A methionine on a strand of the target, protein yippee-like 1 isoform X1 from Erythranthe guttata, is where all three CDRs of the starting nanobody meet. Around it lie aromatic and aliphatic side chains, with acidic residues nearby. Every structure and binding outcome here is computed, and none has been measured.

Target: MEGPSLVCYEQNKDTRFFVCRHCKTHLSLYSEMLYRYPTSHVAIFGSMVNVDLLSDKHPIEPGETSAAAFCINCESQVGYKFIALRLETYALKTGRFMVDTSELLFWNGNHMVYADSGVPVQNA

Starting nanobody: QVQLQESGGGLVQPGGSLRLSCAASGSTRWILDFGWYRQPPGKQREWVATISIFGSTDYADSVKGRFAISRDNAKNTVYLQMNDLKPEDTAVYYCNAETFEGESWGQGTQVTVSS

Modelled complex:
Amino acid sequence: MEGPSLVCYEQNKDTRFFVCRHCKTHLSLYSEMLYRYPTSHVAIFGSMVNVDLLSDKHPIEPGETSAAAFCINCESQVGYKFIALRLETYALKTGRFMVDTSELLFWNGNHMVYADSGVPVQNA
Amino acid sequence: QVQLQESGGGLVQPGGSLRLSCAASGSTRWILDFGWYRQPPGKQREWVATISIFGSTDYADSVKGRFAISRDNAKNTVYLQMNDLKPEDTAVYYCNAETFEGESWGQGTQVTVSS
């Protein structure tokens, strides 16, 4: 059985989105990135596309669970989805994703760049 | 917020090893990274190593190959294994943690490498 059709964003001067660093599968829009923590290579996203989830077997705290998020094409882990949170903040809310920006490339409207450094990808 | 307590410092001969630990307490559920910094006598604090919540590590050139940072997210603890210690590694070592709300620092632990 073939997997589901992938969501693909238009790639032009007016669009901004993130893709998997390894296979370039589209993963989220720039407008879905809510908070960024550059030193830690972490960003909080409101939603993602083309990811599979694996529920956390061993939650860190009672009443909190997360699911590991994987690119559905290459199976690289891109982060976690917050499934249940004991205490929400303005950054930590159920349904949001904590994403490893070192696993992403970014279409900035002109070039594909590494998401955490902004350095253009060679031959992109 | 997050409180950090280092341990494991001490006096060691050149070529020896030490393992530093830093335990986080308080609001510890999502520590985005831990870092180790050091302040040699009479010098400014300098970065040593960082480990992210995803396990990615980075090191200052002066310690690459000799030091190893690791973390245990379930215990909210970061470690620094220091091997092949040299007199220039003498410093107060500080633990640092970044959270969604900002960063926290420990009070430091003394490492002295001397004959």

Numbering runs sequentially along each chain, with no antibody scheme. That methionine is target M98, and binder W30 (CDR1), I53 and F54 (CDR2) and F100 (CDR3) all begin in contact with it.

## Trial 1: D58R

Against the starting design, D58R is predicted to win on binding. The CDR2 aspartate has no stable partner, while arginine just grazes target T39 and H41. So little contact hardly explains the gain, though longer reach or the reversed charge may help. This variant becomes the current lead.

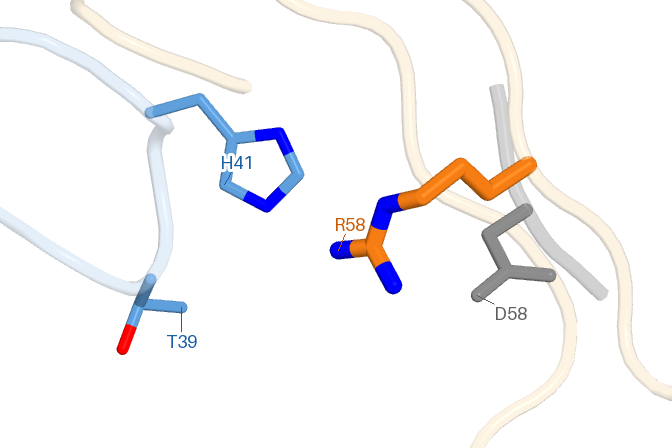
D58R near target T39 and H41, with the old side chain gray, the new one orange and target residues blue. Only one of the repeated predictions is pictured each time, with dashes for its possible hydrogen bonds; the text counts only contacts that most of the models share.

## Trial 2: F54Y

The prediction for F54Y is impaired binding. Binder F54 rests against target G79, Y80, M98, V99 and D100. Tyrosine gives up V99 and hydrogen-bonds to the backbone of M98 and D100. Those bonds may not repay the cost of stripping water from its hydroxyl, so phenylalanine stays.

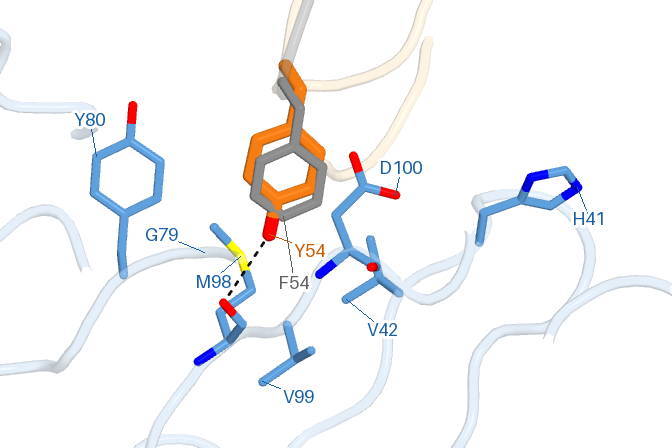
F54Y among target H41, V42, G79, Y80, M98, V99 and D100.

## Trial 3: S56K

Once S56K is introduced, the modelled interaction strengthens. Serine at this CDR2 position makes no lasting contact. Lysine forms salt bridges with target D100 and E103 and a hydrogen bond to S102, so a long, positive side chain appears to suit this acidic patch. K56 joins R58 in the current lead.

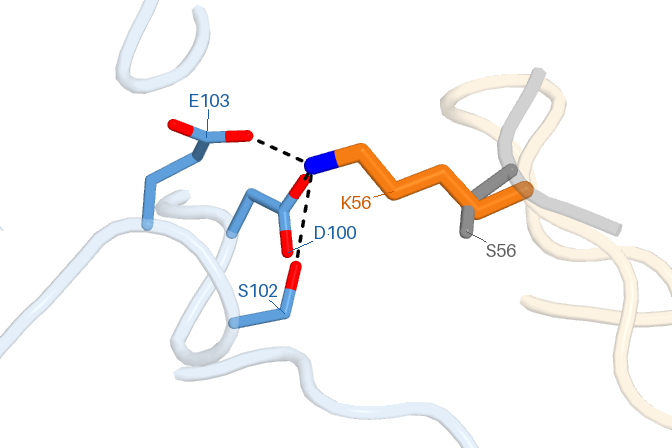
S56K beside target D100, S102 and E103.

## Trial 4: T99V

The T99V variant is expected to bind about as well as the current lead. Both similarly shaped side chains only brush target Y37 from CDR3. A new salt bridge from binder R29 to target E61 brings no evident benefit, and the mutation is not kept.

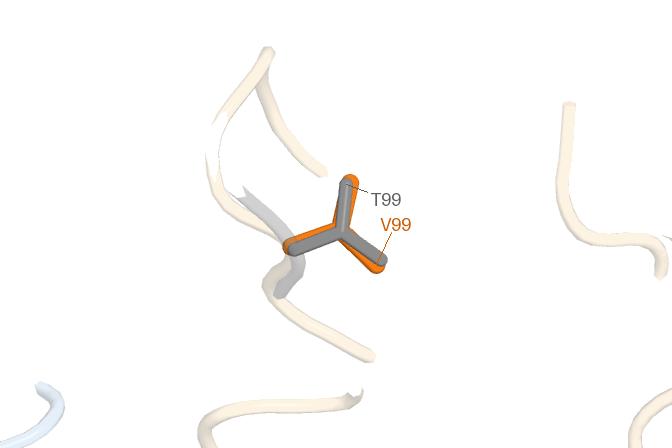
T99V, with no target residue close enough to draw.

## Trial 5: F54L

For F54L, binding is expected to fall. Leucine keeps target Y80 and D100 but trades V42, M98 and V99 for Q77, V78 and G79. Binder K56 also loses its salt bridge to target D100. A flat ring probably covers this hydrophobic surface better than a smaller, branched chain.

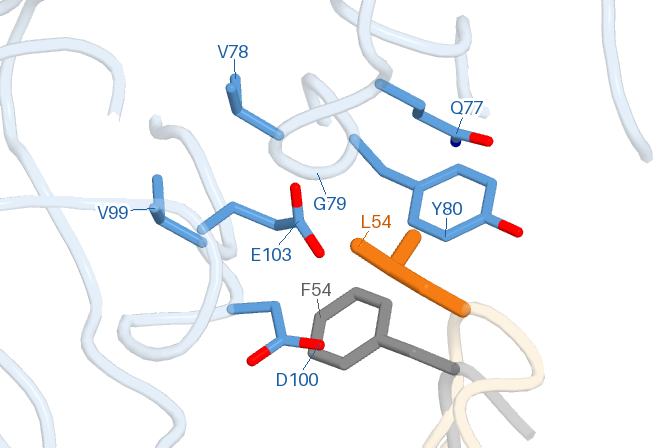
F54L with target Q77, V78, G79, Y80, V99, D100 and E103.

## Trial 6: S52P

S52P is predicted to lose to the current lead on binding. The CDR2 serine's light touch on target S40 disappears, as do binder R29's bonds to target E64 and L87. Proline restricts the backbone and lacks an amide hydrogen, which may disturb how the loops sit.

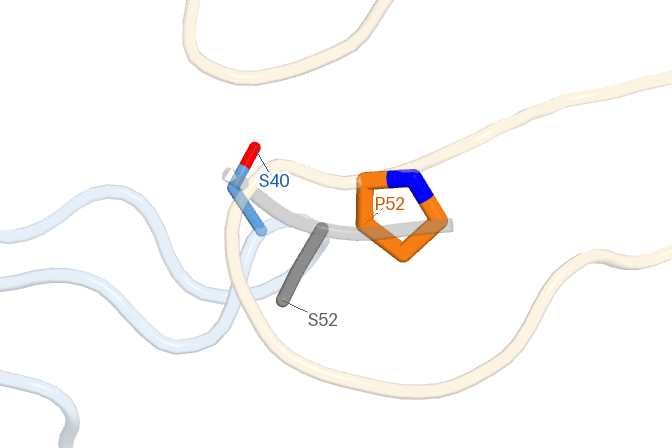
S52P next to target S40.

## Trial 7: S52R

The prediction for S52R is severely impaired binding. Where serine only skims target S40, arginine bonds to the T39 backbone and lies against H41. Binder R58 loses exactly those contacts, suggesting that two bulky, positive side chains compete for one spot. The current lead keeps its serine.

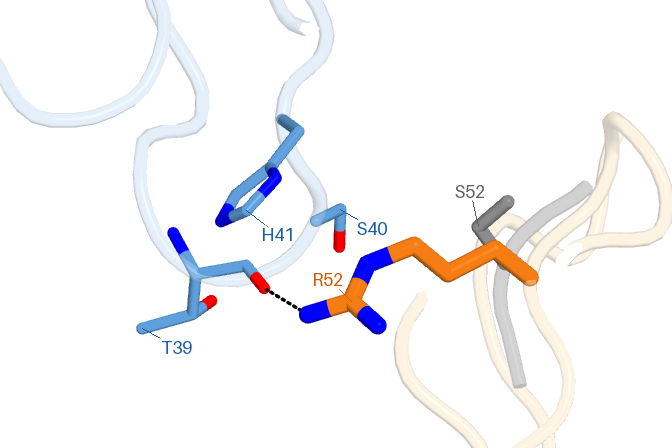
S52R near target T39, S40 and H41.

## Trial 8: F100R

With F100R, the computed interaction weakens sharply. In CDR3, phenylalanine nestles against target Y37, I44 and L92, and its backbone bonds to Y90. Arginine retains only Y37. Lost packing and a charge on a largely nonpolar patch are plausible causes, and the mutation is dropped.

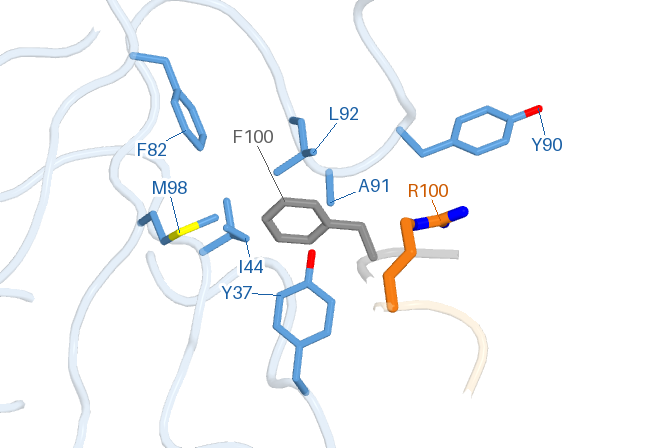
F100R among target Y37, I44, F82, Y90, A91, L92 and M98.

## Trial 9: W30A

The W30A variant is predicted to bind less tightly than the current lead. The CDR1 tryptophan spans target I60, F82, L92 and M98, whereas alanine reaches only I60. A methyl group seems too small to cover this hydrophobic cluster.

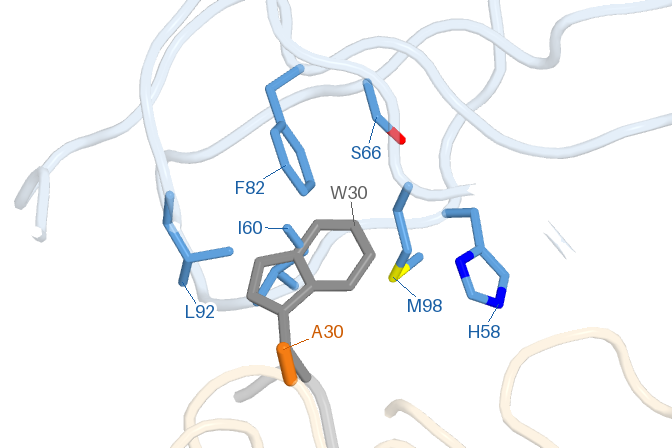
W30A with target H58, I60, S66, F82, L92 and M98.

## Trial 10: L32I+I53L

For L32I+I53L, binding is expected to fall steeply. Binder position 32 in CDR1 keeps target Y37 and V42 and adds S40, while position 53 stays against target M98. The contacts do not explain the loss, and neither mutation can be blamed alone. Both are discarded.

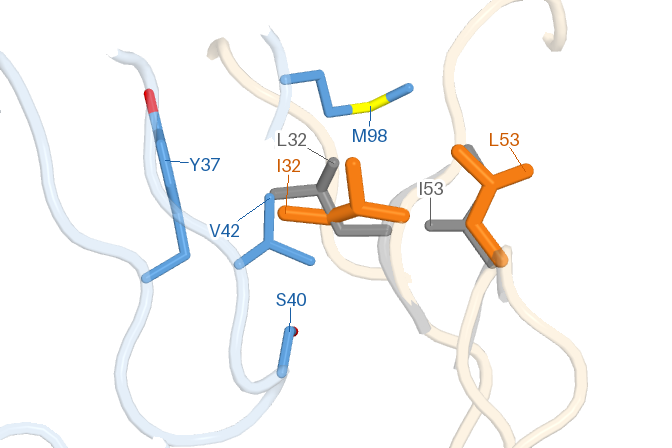
L32I+I53L near target Y37, S40, V42 and M98.

## Trial 11: F54W+R58Q

Against the current lead, F54W+R58Q is predicted to lose on binding by a wide margin. Tryptophan keeps phenylalanine's partners, adding target G79 and a bond to the H41 backbone. Glutamine forfeits arginine's hold on target T39 and H41, and binder L32 slips off target V42. The larger ring, the missing arginine or both could be responsible.

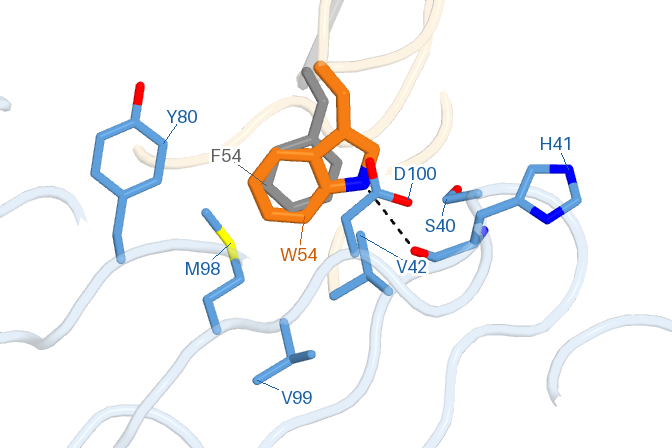
F54W among target S40, H41, V42, Y80, M98, V99 and D100.

## Trial 12: R29G+F100Y

The prediction for R29G+F100Y is poorer binding. Glycine in CDR1 removes arginine's salt bridge to target E64 and its bond to the L87 backbone. Tyrosine exchanges target I44 for T89 and loses the backbone bond to Y90. The whole nanobody also shifts, further obscuring each mutation's role. Neither is kept.

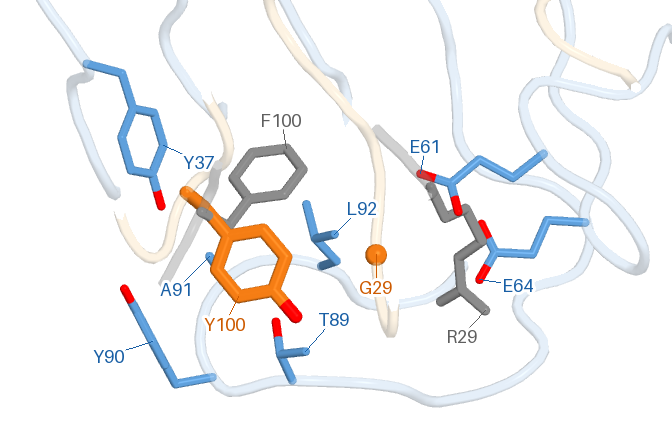
R29G+F100Y with target Y37, E61, E64, T89, Y90, A91 and L92.

## Trial 13: W30L+E98T

After W30L+E98T, the modelled interaction is about as strong as before. Leucine still covers target I60, F82 and L92, missing only M98. Threonine in CDR3 reduces a hydrogen bond with target S40 to a faint contact. A medium-sized hydrophobe may suffice at binder position 30, though the mutations could offset each other. The current lead stands.

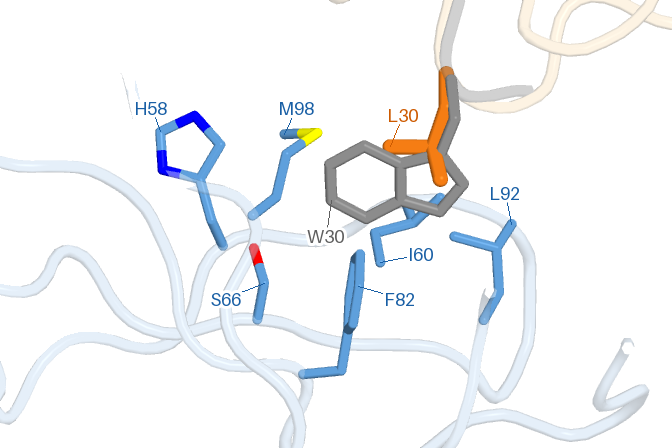
W30L with target H58, I60, S66, F82, L92 and M98.

## Trial 14: R58D

The R58D variant is predicted to bind more weakly than the current lead. By now, binder R58 bonds to the backbone of target T39 and leans on H41, and the restored aspartate does neither. No other contact changes, which supports a contribution from arginine itself.

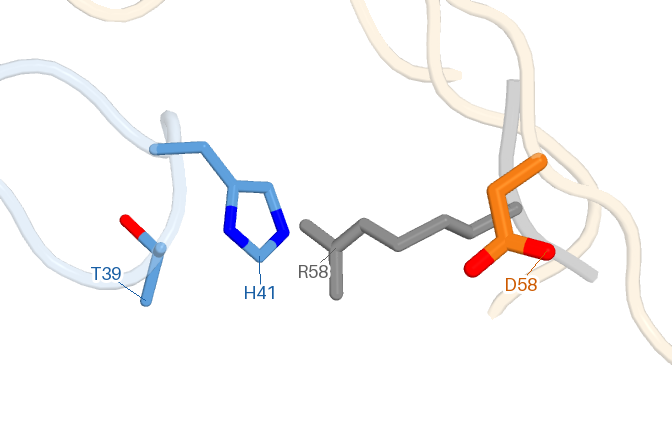
R58D near target T39 and H41.

## Trial 15: D33S+S52T

For D33S+S52T, binding is expected to rise. Serine in CDR1 preserves aspartate's hydrogen bond and packing with target S40, while threonine turns a glancing contact with S40 into a snug one. Binder W30 also gains target E61, and binder I53 gains target I60. Shedding a charge or adding a methyl group might improve the fit, but neither is tested alone. Both enter the current lead.

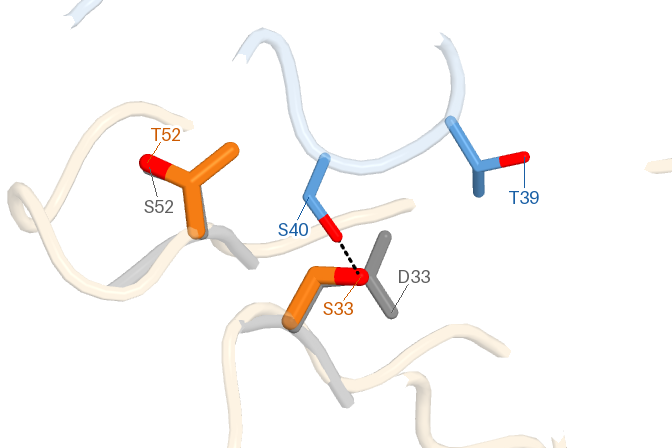
D33S+S52T beside target T39 and S40.

## Trial 16: K56F+F100Y

K56F+F100Y is predicted to lose heavily to the current lead on binding. Phenylalanine finds no stable partner, giving up lysine's links to target D100, S102 and E103. Tyrosine again leaves target I44, here gaining T89 and Y90. The lost salt bridges are a reasonable suspect given trial 3, but tyrosine may share the cost.

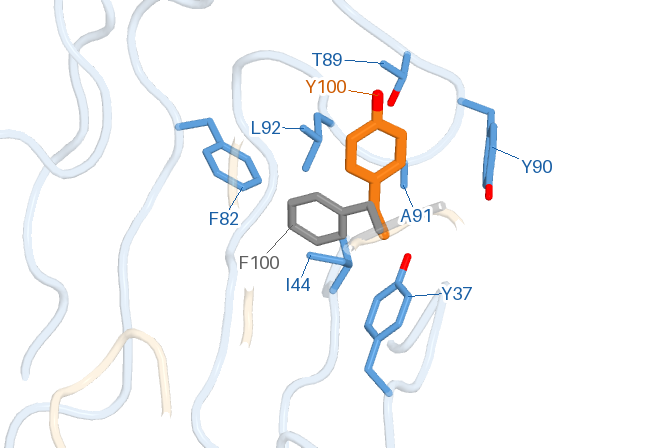
F100Y among target Y37, I44, F82, T89, Y90, A91 and L92.

## The final design

The best design is D33S+S52T+S56K+D58R, from trial 15. It is predicted to bind far better than the start, and its interface is modelled with confidence.

Final nanobody: QVQLQESGGGLVQPGGSLRLSCAASGSTRWILSFGWYRQPPGKQREWVATITIFGKTRYADSVKGRFAISRDNAKNTVYLQMNDLKPEDTAVYYCNAETFEGESWGQGTQVTVSS

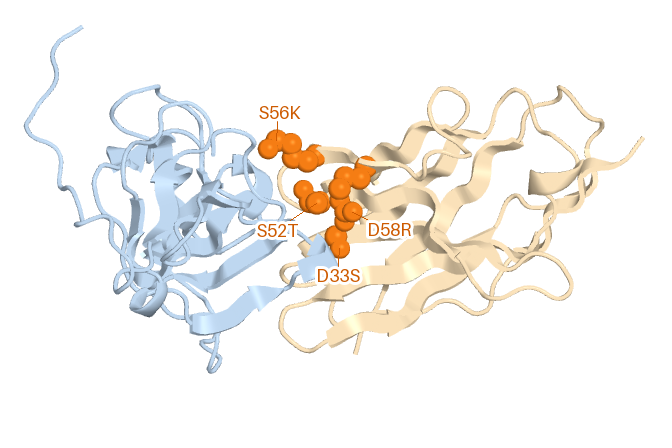
The final complex, with the target pale blue, the binder pale orange and side chains that differ from the start as orange spheres.

## What this target wants

The predictions favor a hydrophobic center on the binder: F54 against target V42, Y80 and M98, F100 against target Y37, I44 and L92, and a sizable nonpolar residue at 30 over target I60 and F82. Around it, they favor binder K56 facing target D100 and E103, and binder R58 beside target T39 and H41. Near target S40, the small hydroxyl-bearing S33 and T52 of the binder do well as a pair.

On the binder, the predictions argue against tyrosine or leucine at 54, arginine at 100, alanine at 30, proline or arginine at 52, and aspartate at 58. R29G, L32I, I53L, F54W, K56F, R58Q and F100Y appear only in losing pairs, so treat them with caution, since their individual effects are unresolved.